# Designing a minibinder for V-type ATP synthase subunit F

The target is V-type ATP synthase subunit F from a Clostridiaceae bacterium.

Target sequence: MAKVGVVGDLDSVIGFRALGMDVRAVRGGDEARDALTQLIKEGAAIIFLTEPLASSVQDIMDEVAEKMLPAVILIPSAGAATSIGRDRLRQSVRRATGMDILKQKLERSTETENE

Starting binder: MSEEEREERERFRRAFRRATEEQVARMRRAAKAAGIPFGEAFRLVDRYLSLAIAALRRKGYLEGVEEAIEEDVEEIKEDFLRQD

Predicted complex (target, then binder):
């Protein structure tokens, strides 16, 4: 049976248990890495990950992005958990929605210096 | 609203739509590969989009573009439904 997992801080992920997902409440990057690795090993098809934890597992996310499964999808956290004071358009979208990588490519294309 | 603010909000809207479409496409591909039923896949997409919209609203990113972004989200869901 296909499996949907969720990894994040307790407040952000607790509500997903009512939806029948495999919820892994974690306290930080080390636990997030362990949970993500275990979900992948167990054959999860879709894994939601709260955005603040993404930097702790970026290597794993990059590795699986080349594969059909699993799809690791960033979601926002419930808390205002970021200490970053910089609000660039790309980072603002990522913090608000959990999405980042495609914006970076678009923004670079519009800044070409080769005319 | 100044012309610069309008242009920045339109860039944000386009970036949000593009990023959202990519994530929905990833979820659709993964669901198909894993044999997740189409209705279940759509409910996951709908939940994801609802979380994204709620986060944008909470942080004030919908100001000036809320109706347009909500239309974008509905179009993304309609496109998903057309691909079953």
């Amino acid at each position: 049976m296909a499996k949907v997992g969720v990894v994040g801080d307790l407040d952000s992920v607790i509500g997903f248990r009512a939806l029948g997902m495999d919820v892994r409440a974690v306290r930080g990057g080390d636990e997030a890495r362990d949970a993500l690795t275990q979900l992948i090993k167990e054959g999860a098809a879709i894994i939601f990950l709260t955005e603040p934890l993404a930097s702790s597992v970026q290597d794993i996310m990059d590795e699986v992005a080349e594969k059909m499964l699993p799809a690791v999808i960033l979601i926002p956290s419930a808390g205002a958990a970021t200490s970053i004071g910089r609000d660039r358009l790309r980072q603002s979208v990522r913090r608000a929605t959990g999405m980042d990588i495609l914006k970076q490519k678009l923004e670079r294309s519009t800044e070409t210096e080769n005319e | 609203m100044s012309e610069e603010e309008r242009e920045e909000r339109e860039r944000f809207r386009r970036a949000f739509r593009r990023a959202t479409e990519e994530q929905v496409a990833r979820m659709r591909r993964a669901a198909k590969a894993a044999g997740i039923p189409f209705g279940e896949a759509f409910r996951l997409v709908d939940r994801y989009l609802s979380l994204a919209i709620a986060a944008l609203r909470r942080k004030g990113y919908l100001e000036g573009v809320e109706e347009a972004i909500e239309e974008d989200v509905e179009e993304i869901k309609e496109d998903f439904l057309r691909q079953d």

All structures here are computer models, and effects on binding are predicted by scoring them, not measured.

## A15E

Binder A15, in helix 1, makes no consistent target contact. How does glutamate compare with the reference, the best design so far?

Result: The score is essentially unchanged, so the reference stays. The pose shifts, and E15 only grazes target R90, V93 and I101.

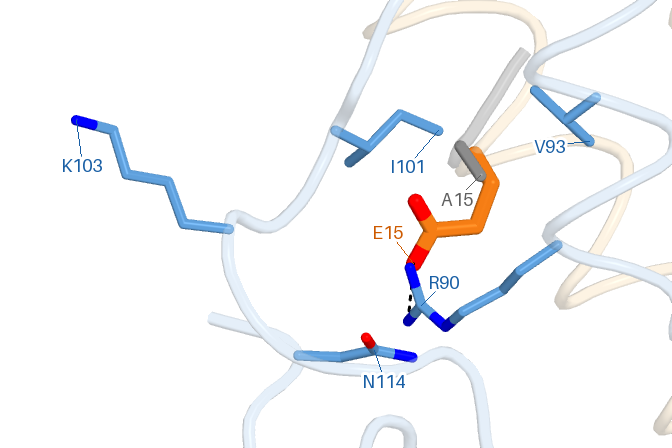
A15E (old side chain gray, new orange) with target residues in blue, including R90, V93 and I101. Each close-up shows one of several predicted models, with close polar atoms joined by dashes; the description keeps to bonds found in a majority of the models.

## R11V + A33G

In helix 1, binder R11 brushes target L89, while A33 rests against target M68 and L69. What do valine and glycine do?

Result: A large predicted loss, with no reliable pose. Glycine may remove packing and loosen the helix, but neither replacement is tested alone.

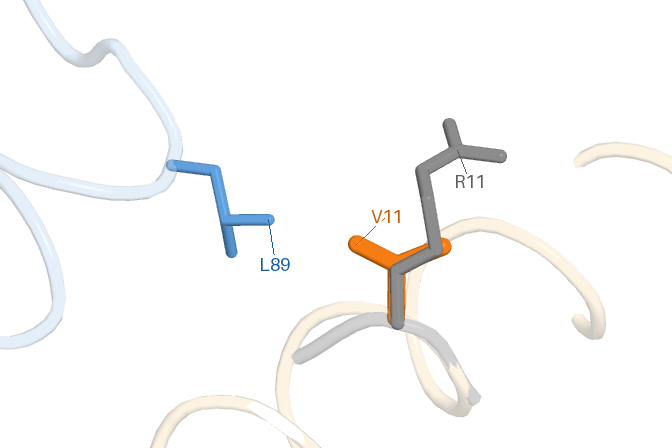
R11V overlaid on the reference pose, near target L89.

## R18Y + I36L

Binder R18, in helix 1, grazes target L102, and loop residue I36 contacts target A2. How does this pair fare?

Result: The mutant is far inferior by the score and cannot be placed confidently. Either replacement could be responsible.

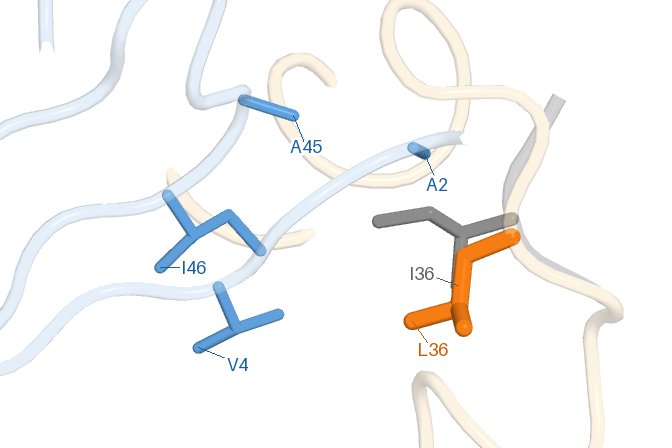
I36L overlaid on the reference pose, near target A2, V4, A45 and I46.

## L44W + A55V

In helix 2, binder L44 meets target V4, and A55 meets target P76. What follows from enlarging both?

Result: A much weaker binder is expected, and its pose is uncertain. Crowding at either site is plausible.

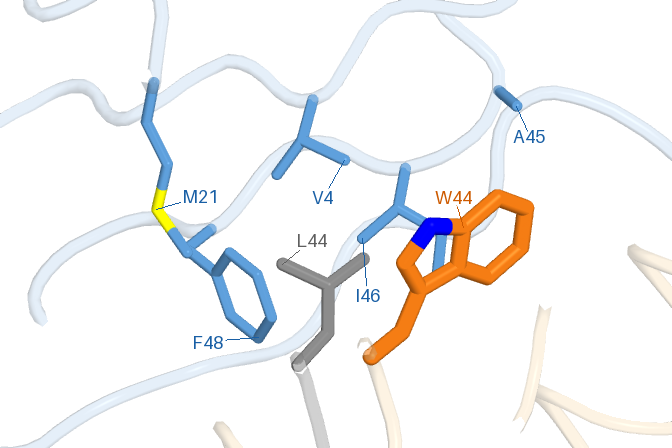
L44W with target V4, M21, I46 and F48.

## R18E

Binder R18 touches target L102 only lightly. What does reversing its charge do?

Result: The predicted loss is large, and no dependable pose emerges. That faint contact does not explain it, though both mutants lacking R18 fare badly.

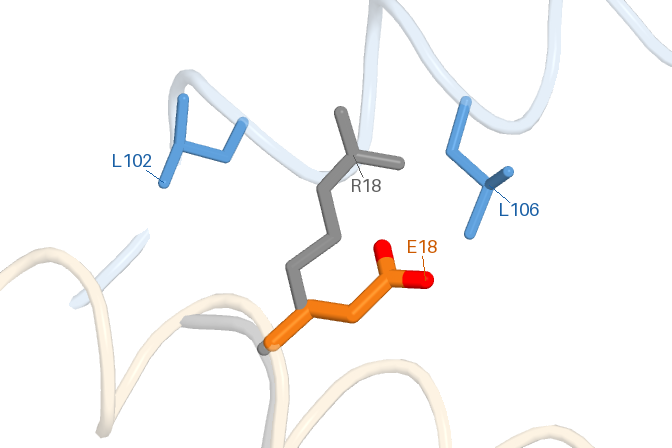
R18E overlaid on the reference pose, near target L102 and L106.

## A55I

Binder A55 lies against target P76. How does isoleucine suit this spot?

Result: The mutant is inferior by the score. I55 keeps target P76 and reaches A78, but a branched side chain, here or with valine earlier, may fit this loop poorly.

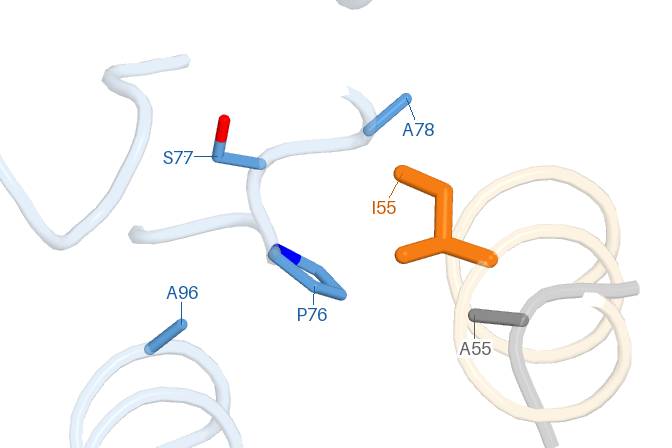
A55I with target P76, S77 and A78.

## A15I

Binder A15 has no regular partner on the target. What happens with a larger hydrophobic residue?

Result: This is expected to be a far weaker binder, with no trustworthy pose. The contacts do not show why isoleucine and glutamate differ so much.

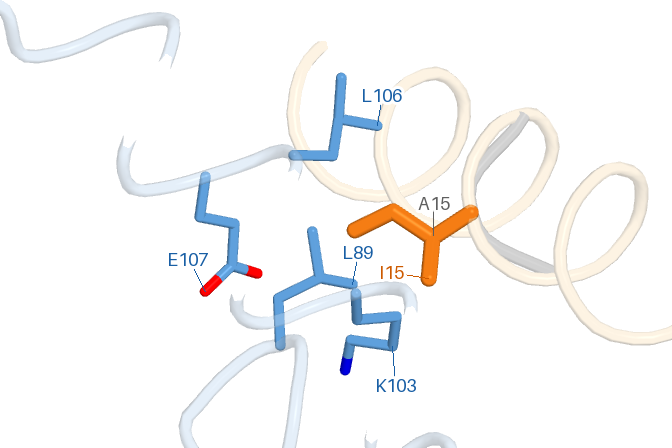
A15I overlaid on the reference pose, near target L89, K103 and L106.

## Q23K + Y48H

Binder Q23 (helix 1) contacts target I73, and Y48 (helix 2) covers target F48, I73 and I75. How do lysine and histidine compare?

Result: A large predicted loss leaves the pose unresolved. The smaller, more polar histidine may cover this hydrophobic strand surface poorly, though lysine could also contribute.

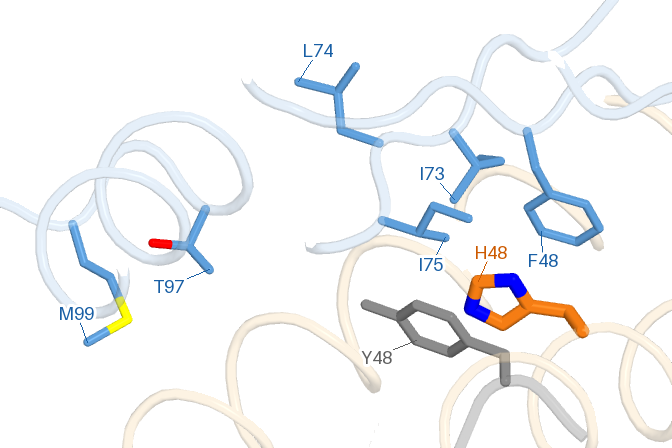
Y48H with target F48, I73 and I75.

## R11A + E22R

Binder R11 and E22, both in helix 1, skim target L89 and L102 respectively. What is the effect of alanine and arginine?

Result: The mutant is superior by the score and becomes the reference. A11 has no lasting contact and R22 merely brushes target I101, so contacts explain little.

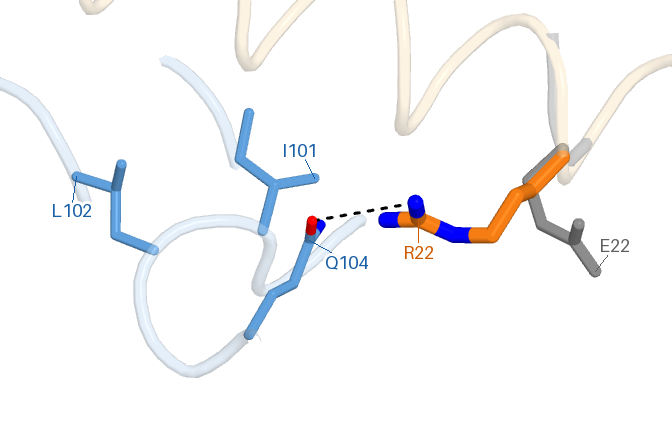
E22R with target I101, L102 and Q104.

## L44W + R47Y

In helix 2, binder L44 contacts target V4, and R47 contacts target L19. How do two aromatic residues fare?

Result: The predicted loss is large, with no convincing pose. Both mutants carrying W44 behave this way, suggesting excess bulk, although it is never tested alone.

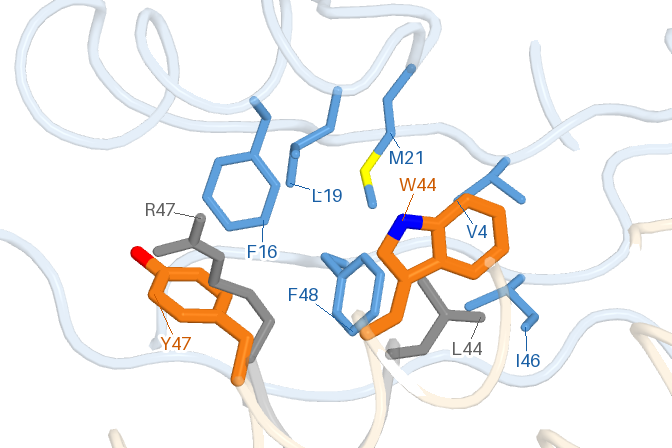
L44W + R47Y with target V4, F16, L19 and F48.

## E8M + A19S

In helix 1, binder E8 grazes target R88 and L89, while A19 sits against target M99. What do methionine and serine bring?

Result: A weaker binder is expected. M8 now meets target R86, and S19 meets target T97 in place of M99. Losing a nonpolar contact may cost something, but the two effects cannot be separated.

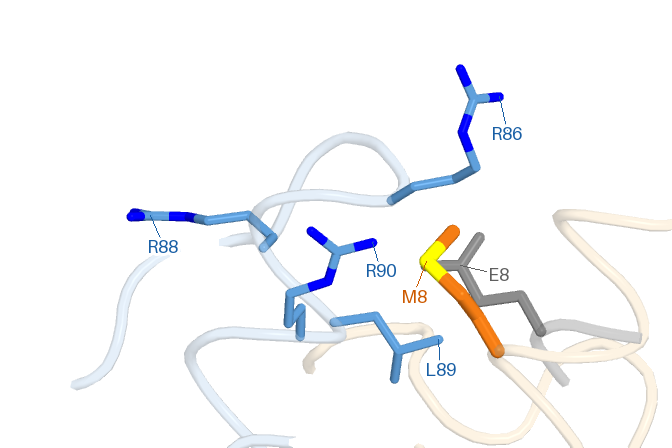
E8M with target R86, R88 and L89.

## A33P

Binder A33 nestles against target M68 and L69. What does proline do here?

Result: A predicted loss. P33 keeps only target M68, although binder I36 gains target I46 and binder Y48 gains target T97. Proline, like glycine, is a poor helix former and may disturb this packing.

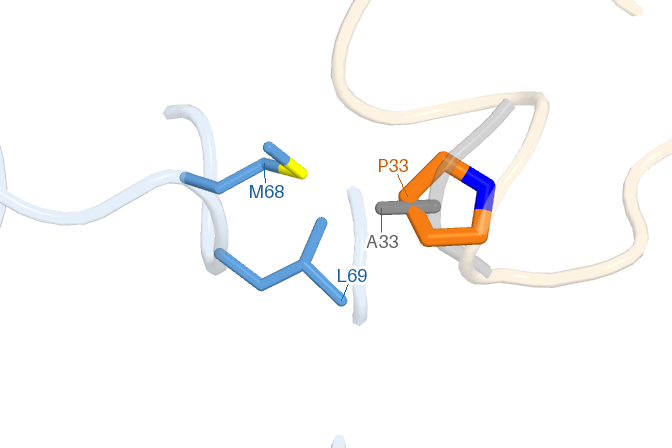
A33P with target M68 and L69.

## A52Q

Binder A52, in helix 2, lightly touches target A96 and T97. How does a longer, polar side chain compare?

Result: A predicted gain makes this the reference. Q52 forms a hydrogen bond to the backbone of target A96, which alanine's methyl group cannot do. This probably outweighs binder Q23 slipping away from target I73.

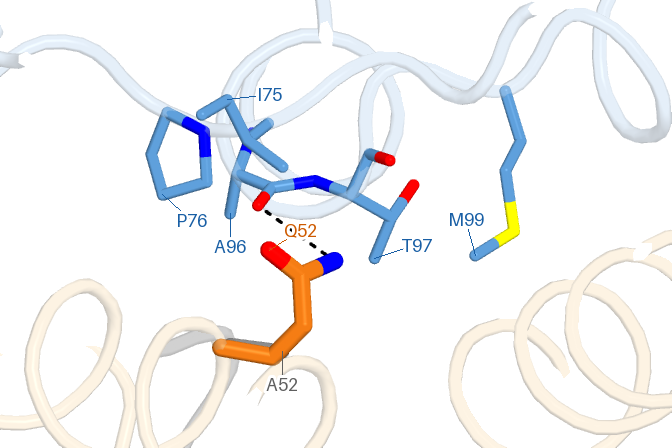
A52Q with target I75, P76, A96 and T97.

## Q23D + F38K

Binder Q23 now only skims target I73 and M99, and F38, in helix 2, has no steady contact. What comes of introducing two charges?

Result: The mutant is expected to be a stronger binder and becomes the reference. D23 lies against target I73, while K38 stays clear of the target. Binder M27 gains target I46, and binder Y48 loses target I75. Lysine may suit an exposed position better than phenylalanine, but neither replacement can claim the credit.

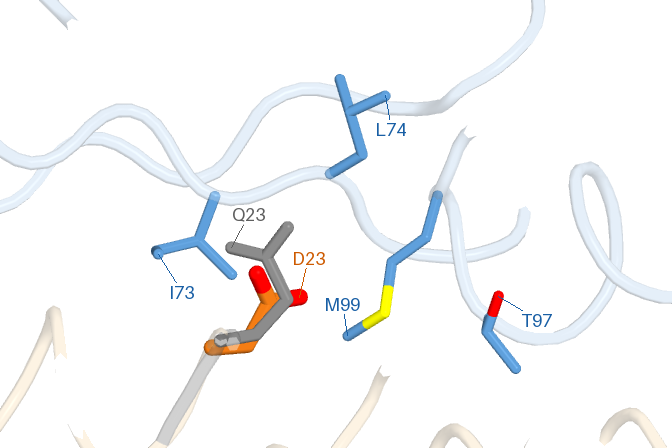
Q23D with target I73, L74 and M99.

## A15E + R47L

In this reference, binder A15 contacts target I101, and R47 only brushes target F16 and L19. How do glutamate and leucine fare together?

Result: Superior by the score, this mutant takes over as the reference. The pose shifts: L47 settles against target F16, and E15 has no steady partner. Binder F12 loses target V93, and binder Y48 loses target F48. Leucine plausibly suits the aromatic ring better than arginine. A15E alone made no difference earlier, though in another background.

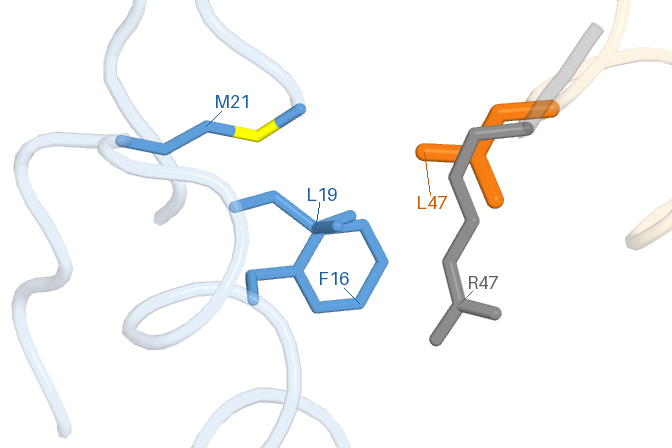
R47L with target F16, L19 and M21.

## K59G + I69V

Binder K59, in helix 2, contacts target A81, while I69, in helix 3, has no regular target contact. What does shortening both do?

Result: The score stays about level, and the reference is kept. G59 only grazes target A81, and V69 remains away from the target. A hydrogen bond gained between binder R58 and the backbone of target A80 may compensate.

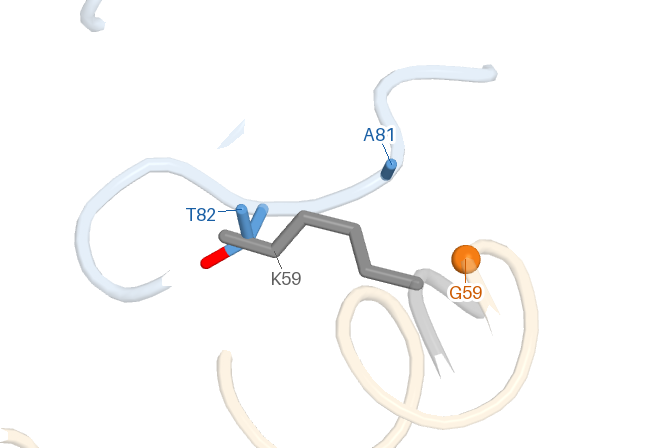
K59G with target A81 and T82.

## E15D + M27H

In helix 1, binder E15 lacks a steady partner, while M27 spans target I46, F48 and I73. How do aspartate and histidine compare?

Result: A large predicted loss. The pose shifts, D15 still has no partner, and H27 keeps target I46 and I73 but loses F48. A rigid, polar ring may fit this hydrophobic patch less well than flexible methionine, though aspartate could also weaken the helix.

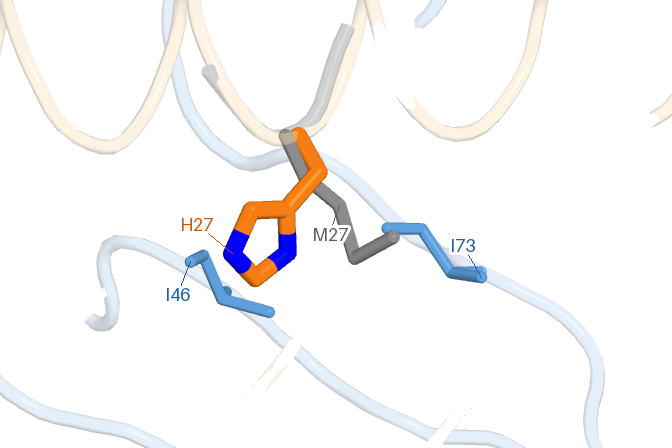
M27H with target I46 and I73, the old binder overlaid on the new pose.

## The final design

The best design overall carries R11A + A15E + E22R + Q23D + F38K + R47L + A52Q. It shows a large predicted gain over the start, and its interface is modelled with confidence.

Final binder: MSEEEREEREAFRREFRRATERDVARMRRAAKAAGIPKGEAFRLVDLYLSLQIAALRRKGYLEGVEEAIEEDVEEIKEDFLRQD

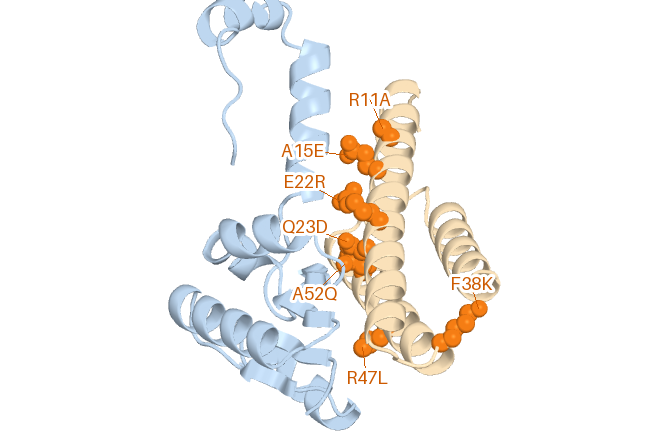
The final complex, with the target pale blue, the binder pale orange and side chains that differ from the start as orange spheres.

## What this target wants from a binder

The predictions favor hydrophobic cover for the target's strands. Binder M27, L44 and Y48 together contact target V4, I46, F48 and I73, with D23 also beside I73. Binder L47 and L51 meet target F16, and L51 extends to target I75 and P76.

Small residues appear to suit the tight spots: binder A33 against target M68 and L69, and binder A55 against target P76. Long polar side chains suit the target's available backbone. In the final model, binder R26, Q52 and R58 form hydrogen bonds to the backbone of target P70, L74 and S77 respectively, so Q52 has changed partner from A96.

The predictions argue against proline at binder position 33, isoleucine at 15 or 55, and glutamate at 18. Tryptophan at 44, histidine at 27 or 48, and glycine at 33 also look unfavorable, although each is tested only alongside another replacement.